# Designing a nanobody against an ArnR1-like winged helix-turn-helix domain-containing protein

Target, from Nitrososphaerota: MPSSNTQENDESVSTPFLKHQYRTSFGITWDILRACMEAGIDGISVFKISQKANLSHSVVVDNCRRLTNVGIIKTNRIKKKYIFTITEKGIKFFYELEKFHDTIKEINIRY

Starting nanobody, numbered sequentially: QVQLQESGGGLVQPGGSLRLSCAASGTMARMKYLGWYRQAPGKERELVASIDKYGNISYAESVEGRFTISRDNVKNTLYLQMNSLKPEDTAMYYCRDIVNDSWGQGTQVTVSS

Folding the sequences together gives this model.
């Protein structure tokens, strides 16, 4: 008769599904820019980006600062609010991200 | 390279209407982001209306409710219907394919009594 296996403690109980809860820097940038594109010429506030992209205020502020510094978005102060508008450079960049995003989506579908 | 040509400008009284057209030499359905800009003397060019490949339309606050952007992908033509024109709408108007960095030559709109 075969002997039964004995198991001990093991670290095999990891939570790999929790890793999928985090967005990459690409995913965060994509979601922020998509929100800016949908808002149009008049732009969008930190609060609205946070709501649309499901991101914390600090994550939105940090990313919008970086995007402003490279000229992808423009930051304006209107009626004591910070409003972000996408620039022409940003529009071009968004469509490059879209191409990449669509390719990633196709790869994931084929799992 | 896509060529863009505007037409339809002119002299009009306050409260009047004009329809601007922008003929494209290429396939407009493949253009991802199109816009109408205007430039008044001594001022910077400003984007006043845009339409993207998804059909999302946006207007500057100064023209919202008075201007309507549209495109006809069969005729390869972008339009700007301008109603209730004001003297401050006086400018050279340009169409632009933002992604491909294409500009038209412009058409003058003058609103004066």
């Amino acid at each position: 008769m075969p002997s039964s296996n004995t198991q001990e403690n093991d670290e095999s109980v990891s939570t790999p599904f929790l890793k999928h809860q985090y967005r990459t820097s690409f995913g965060i940038t994509w979601d922020i820019l998509r929100a800016c594109m949908e808002a149009g010429i008049d732009g969008i506030s930190v609060f609205k980006i946070s709501q649309k992209a499901n991101l914390s205020h600090s994550v939105v502020v940090d990313n919008c600062r970086r995007l402003t510094n490279v000229g992808i978005i423009k930051t304006n102060r209107i009626k004591k609010k910070y409003i972000f508008t996408i620039t022409e450079k940003g529009i071009k960049f968004f469509y490059e991200l879209e191409k990449f995003h669509d390719t990633i989506k196709e790869i994931n579908i084929r799992y | 390279q896509v060529q863009l040509q505007e037409s339809g400008g002119g002299l009009v009284q306050p409260g009047g209407s004009l329809r601007l057209s922008c003929a494209a030499s290429g396939t407009m359905a493949r253009m991802k982001y199109l816009g109408w800009y205007r430039q008044a003397p001594g001022k910077e060019r400003e984007l006043v209306a845009s339409i993207d490949k998804y059909g999302n339309i946006s207007y500057a606050e100064s023209v919202e409710g008075r201007f309507t952007i549209s495109r006809d992908n069969v005729k390869n033509t972008l339009y700007l219907q301008m109603n209730s024109l004001k003297p401050e709408d006086t400018a050279m108007y340009y169409c632009r394919d933002i992604v491909n960095d294409s500009w038209g030559q412009g058409t003058q709109v003058t609103v004066s009594s």

All structures and binding changes here are computed, not measured, and reflect how a structure prediction model rates each variant's interface.

## Y33->G

The binder's Y33, in CDR1, rests against target M37, I91 and Y95. What happens without its side chain?

Result: The candidate ranks far lower than the starting design and cannot be placed reliably. Glycine probably leaves this hydrophobic patch uncovered.

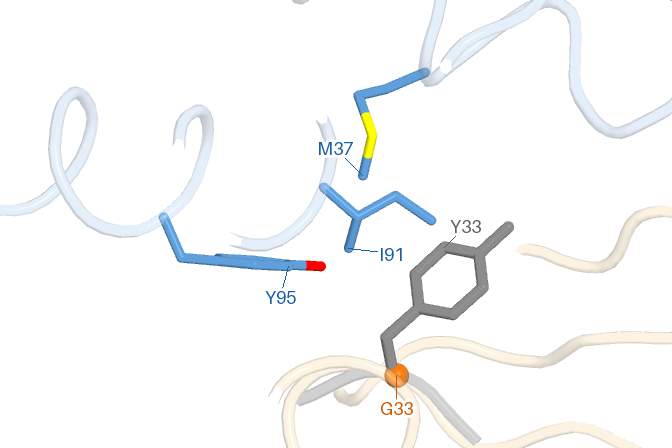
Y33->G overlaid on the earlier pose near target M37, I91 and Y95, with old side chains gray, new ones orange and target residues blue. These views use one predicted model apiece and draw its polar contacts as dashes; the description keeps to bonds found in a majority of the models.

## N56->K and I57->T

Neither CDR2 residue makes a consistent target contact. Does changing them matter?

Result: The pair is predicted to strengthen binding and is carried forward. K56 lies against target E38 and hydrogen-bonds to its backbone, while T57 stays unengaged. Lysine's reach may help, though the mutations are not separated.

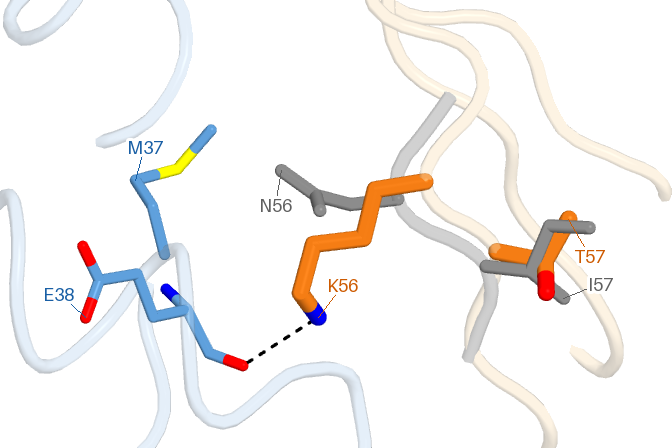
N56->K and I57->T near target M37 and E38.

## Y33->F, S50->E and D101->K

Binder Y33 covers the hydrophobic patch, S50 grazes target I41, and D101 forms a salt bridge with target K92. How does replacing all three fare?

Result: Binding is much less likely, by the model, than for the best design so far. No dependable pose emerges. Lysine could repel K92, but no single mutation can be blamed.

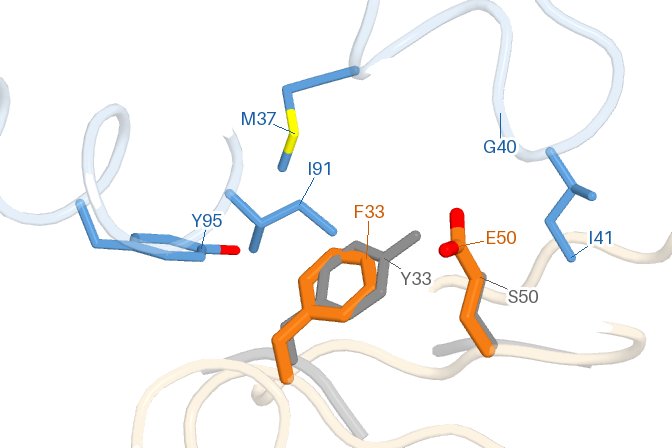
Y33->F and S50->E near target M37, G40, I41, I91 and Y95.

## Y33->L and R96->S

What if leucine replaces the ring on the patch, and serine replaces the CDR3 arginine salt-bridged to target E88?

Result: The mutations are predicted to impair binding severely. L33 touches target I91 and Y95 but misses M37, and S96 loses E88. Binder K32 also loses its backbone hydrogen bond to Y95. Either mutation could be responsible.

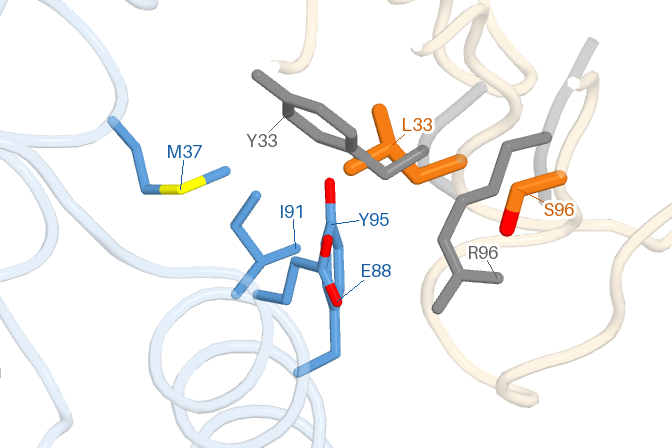
Y33->L and R96->S near target M37, E88, I91 and Y95.

## Y33->L

With binder R96 intact, can leucine replace the tyrosine touching target M37, I91 and Y95?

Result: This candidate ranks far lower. L33 reaches only I91, and binder K32 trades its backbone hydrogen bond to Y95 for a salt bridge with target E98. Leucine seems too small to span the patch.

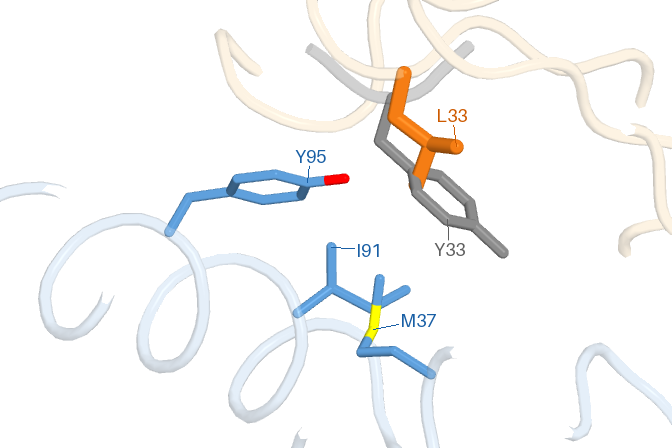
Y33->L near target M37, I91 and Y95.

## D101->R

The binder's D101 pairs with target K92. What does reversing its charge do?

Result: Predicted binding weakens sharply. The nanobody adopts a different pose, with R101 against target I41 and salt-bridged to D42. Facing K92 with a positive charge probably disfavors the original arrangement.

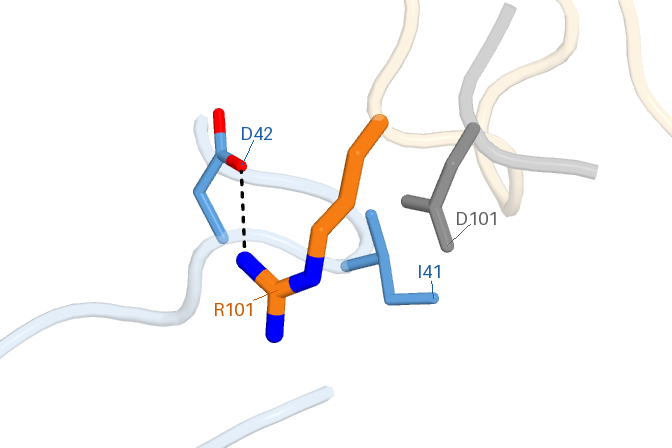
D101->R near target I41 and D42, with the old binder overlaid on the new pose.

## N100->G

N100, in the binder's CDR3, has no regular target contact. Does trimming it to glycine have an effect?

Result: The candidate ranks higher and becomes the best design so far. G100 makes no steady contact either, and binder R96 keeps its salt bridge to target E88 but loses the close packing. Contacts do not explain the gain; glycine may ease the loop's turn.

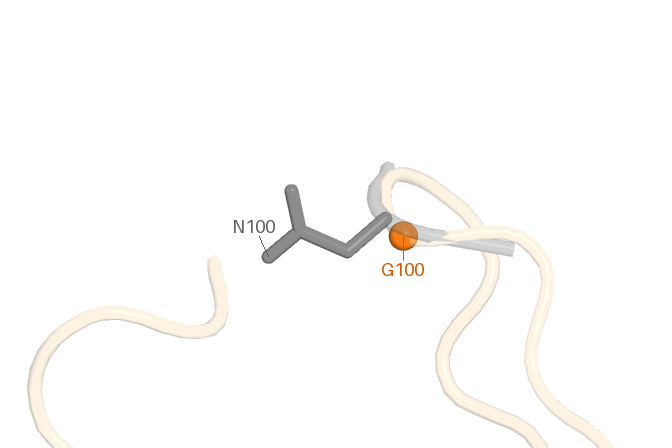
N100->G, with no target residue close enough to draw.

## K56->H

Binder K56 hydrogen-bonds to the backbone of target E38. Can histidine do the same?

Result: Binding becomes less likely, by the model, so lysine stays. H56 has no lasting contact, perhaps because it is shorter and mostly uncharged.

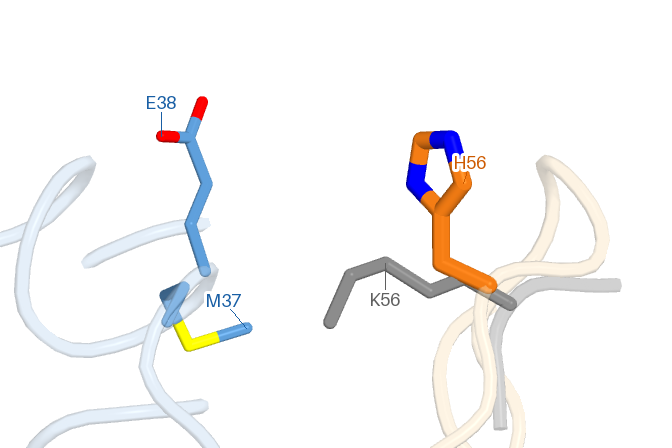
K56->H near target M37 and E38.

## Y33->I, K56->M and V99->Q

Binder Y33 sits on the patch, K56 bonds to target E38, and V99 leans on target Y95. What follows from mutating them together?

Result: The candidate ranks far lower, with no trustworthy pose. Losing the ring, the hydrogen-bonding amine and a nonpolar contact could each contribute.

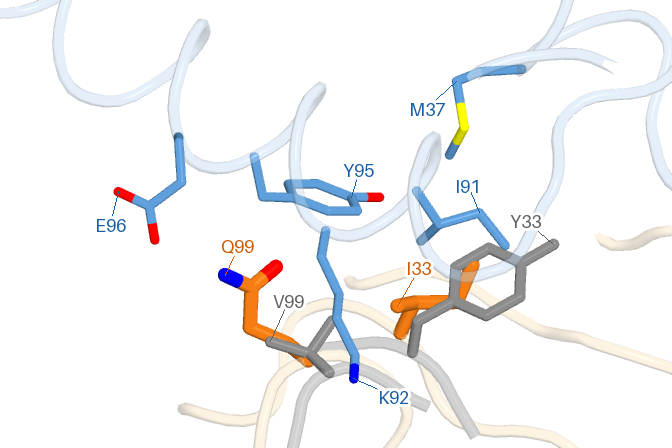
Y33->I and V99->Q near target M37, I91, K92, Y95 and E96.

## K32->L, Y54->N and I98->V

Binder K32 contacts target Y95, partly through a backbone hydrogen bond. Binder Y54 hydrogen-bonds to target E98, and binder I98 touches target E88 and I91. How does this combination compare?

Result: It is predicted to improve binding, and all three mutations are kept. L32 and V98 preserve their predecessors' contacts, while N54 lets go of E98. That hydrogen bond appears dispensable, but the contacts leave the gain unexplained.

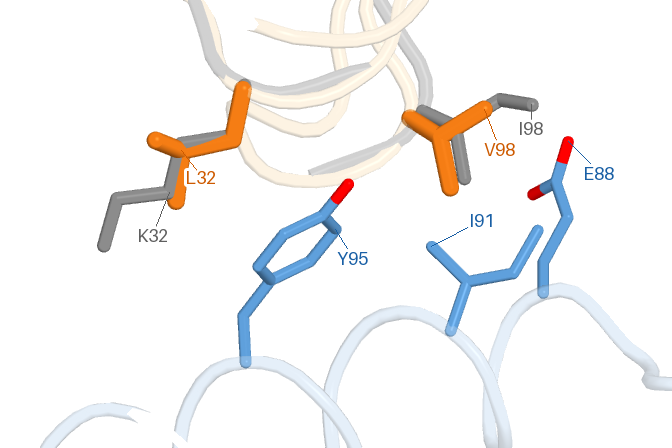
I98->V and K32->L near target E88, I91 and Y95.

## L32->K

Binder L32 lies against target Y95 and shares a backbone hydrogen bond with it. What does restoring lysine do?

Result: The ranking is essentially unchanged, and L32 stays. Lysine makes the same contacts, suggesting that the preceding gain comes from Y54->N, I98->V or both.

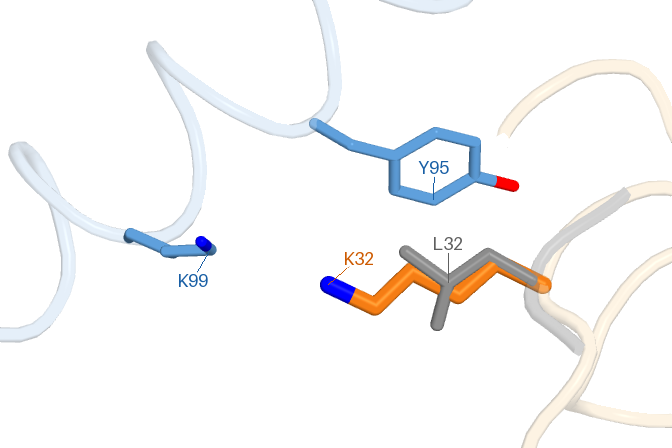
L32->K near target Y95 and K99.

## Y33->D, Y59->A and D101->N

Binder Y33 covers the patch, Y59 brushes target I41 and D42, and D101 pairs with target K92 near E88. What do these replacements bring?

Result: The model finds binding far less likely and settles on no clear pose. A charge on the patch and a lost salt bridge are plausible causes, not separable from Y59->A.

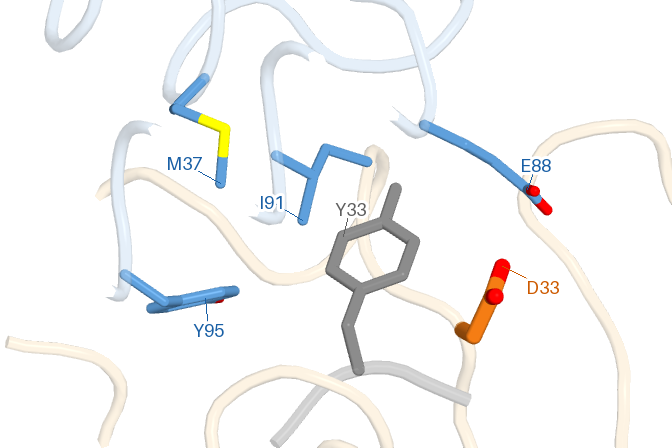
Y33->D near target M37, E88, I91 and Y95.

## S58->I

The binder's S58 nestles against target I41 and hydrogen-bonds to its backbone. Would a hydrophobic side chain suit this spot?

Result: Isoleucine is predicted to weaken binding greatly, leaving the pose uncertain. It lacks serine's hydroxyl and may crowd the target's loop.

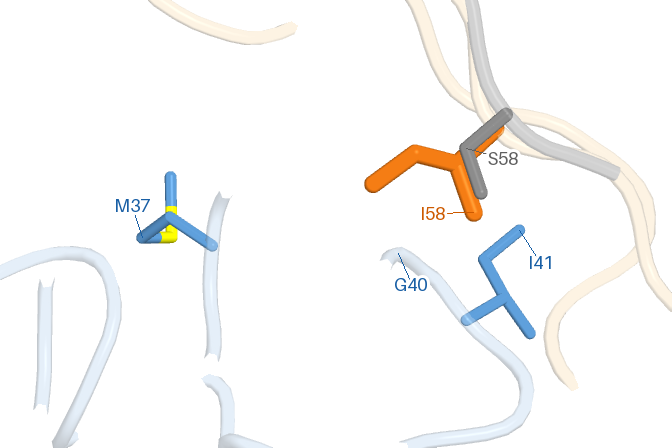
S58->I overlaid on the earlier pose near target M37, G40 and I41.

## Y33->I, R96->H and D101->Q

What happens when the binder exchanges the ring on the patch along with the residues salt-bridged to target E88 and K92?

Result: The candidate ranks far lower and docks differently. I33 meets target R34 and F94, H96 has no stable partner, and Q101 only skims target I91. Probably too little remains to hold the original pose.

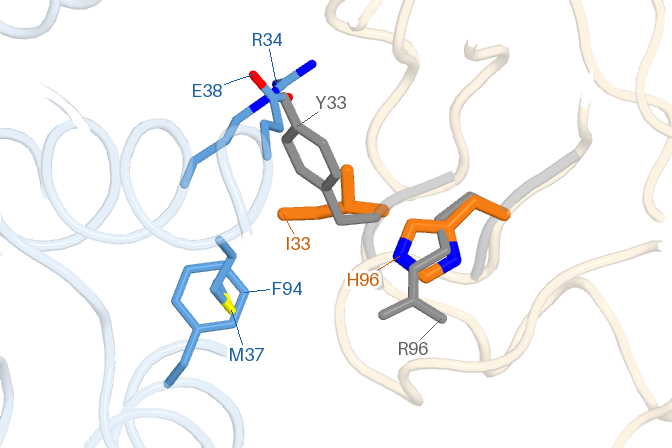
Y33->I and R96->H near target R34, M37, E38 and F94, with the old binder overlaid on the new pose.

## L32->Y, K56->N and V98->N

Binder L32 touches target Y95, K56 bonds to target E38, and V98 rests on target E88 and I91. How do they respond to these substitutions?

Result: Predicted binding is badly impaired, and no credible pose is found. Tyrosine may crowd Y95, while the asparagines sacrifice reach and nonpolar surface; their shares are unknown.

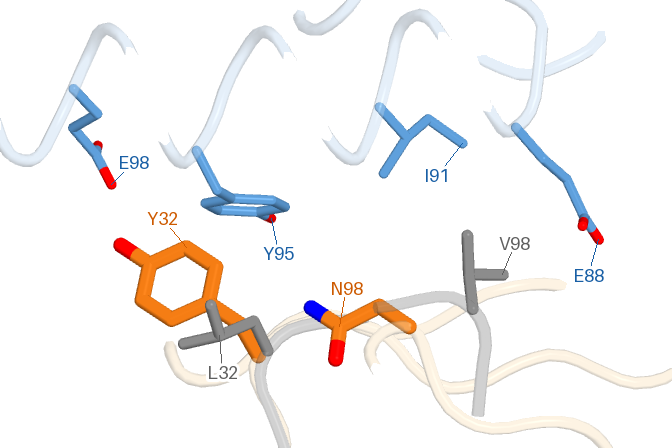
L32->Y and V98->N overlaid on the earlier pose near target E88, I91, Y95 and E98.

## Y33->E

Can glutamate stand in for binder Y33 against target M37, I91 and Y95?

Result: It ranks far lower. E33 touches I91 and hydrogen-bonds to Y95 but misses M37. A polar bond apparently cannot replace the ring's broad coverage.

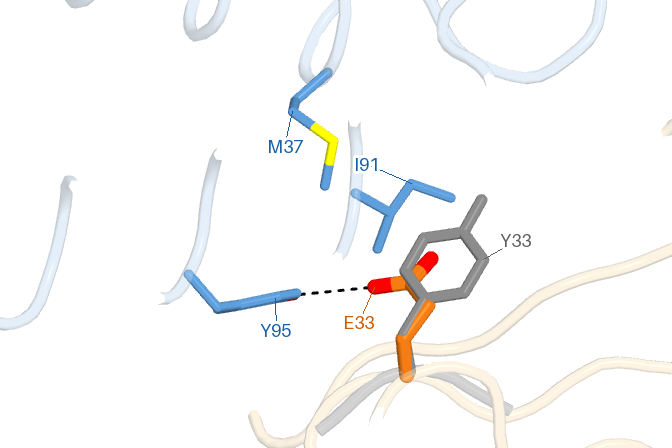
Y33->E near target M37, I91 and Y95.

## S50->K

Binder S50 only lightly touches target I41. What does a longer side chain do?

Result: Binding is much less likely, by the model. K50 presses against I41, but binder S58 loses its packing there and L32 loses its backbone hydrogen bond to target Y95. The added bulk may shift the nanobody.

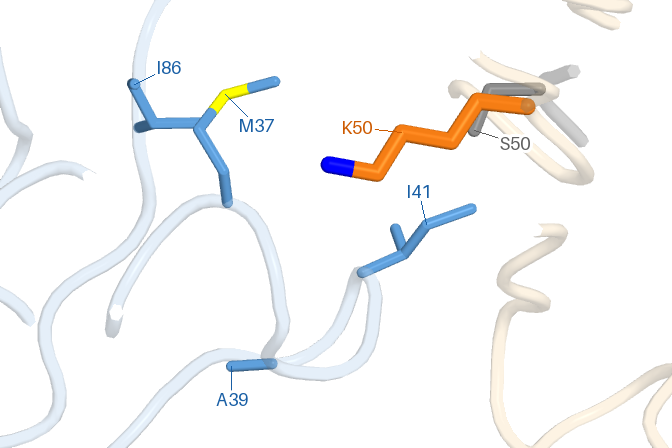
S50->K near target M37, A39, I41 and I86.

## The final design

The best design overall carries K32->L, Y54->N, N56->K, I57->T, I98->V and N100->G. It ranks far higher than the start, with a confidently predicted interface.

Final sequence: QVQLQESGGGLVQPGGSLRLSCAASGTMARMLYLGWYRQAPGKERELVASIDKNGKTSYAESVEGRFTISRDNVKNTLYLQMNSLKPEDTAMYYCRDVVGDSWGQGTQVTVSS

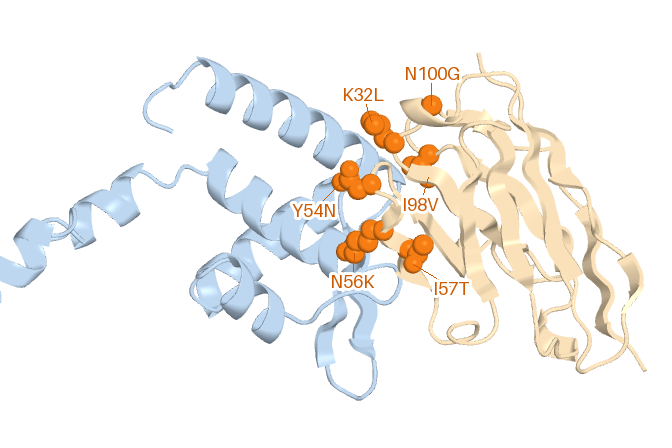
The final complex, with the target pale blue, the binder pale orange and changed side chains as orange spheres.

## What this target wants

The predictions favor tyrosine at binder position 33, spanning target M37, I91 and Y95. Glycine, leucine and glutamate each rank far lower; phenylalanine is never tested alone. Binder V98 and V99 add nonpolar contacts alongside, and position 32 accepts leucine or lysine.

Around this core, the favored design pairs binder R96 and Y37 with target E88, D101 with target K92, and K53 with target E98. Of these, only D101 is mutated alone, and a positive charge there is best avoided.

At the target's I41 loop, the model prefers serine at binder positions 50 and 58 over the bulkier residues tried, with binder L47 also touching I41. It favors lysine at 56, reaching the backbone of target E38, and glycine at 100, away from the target.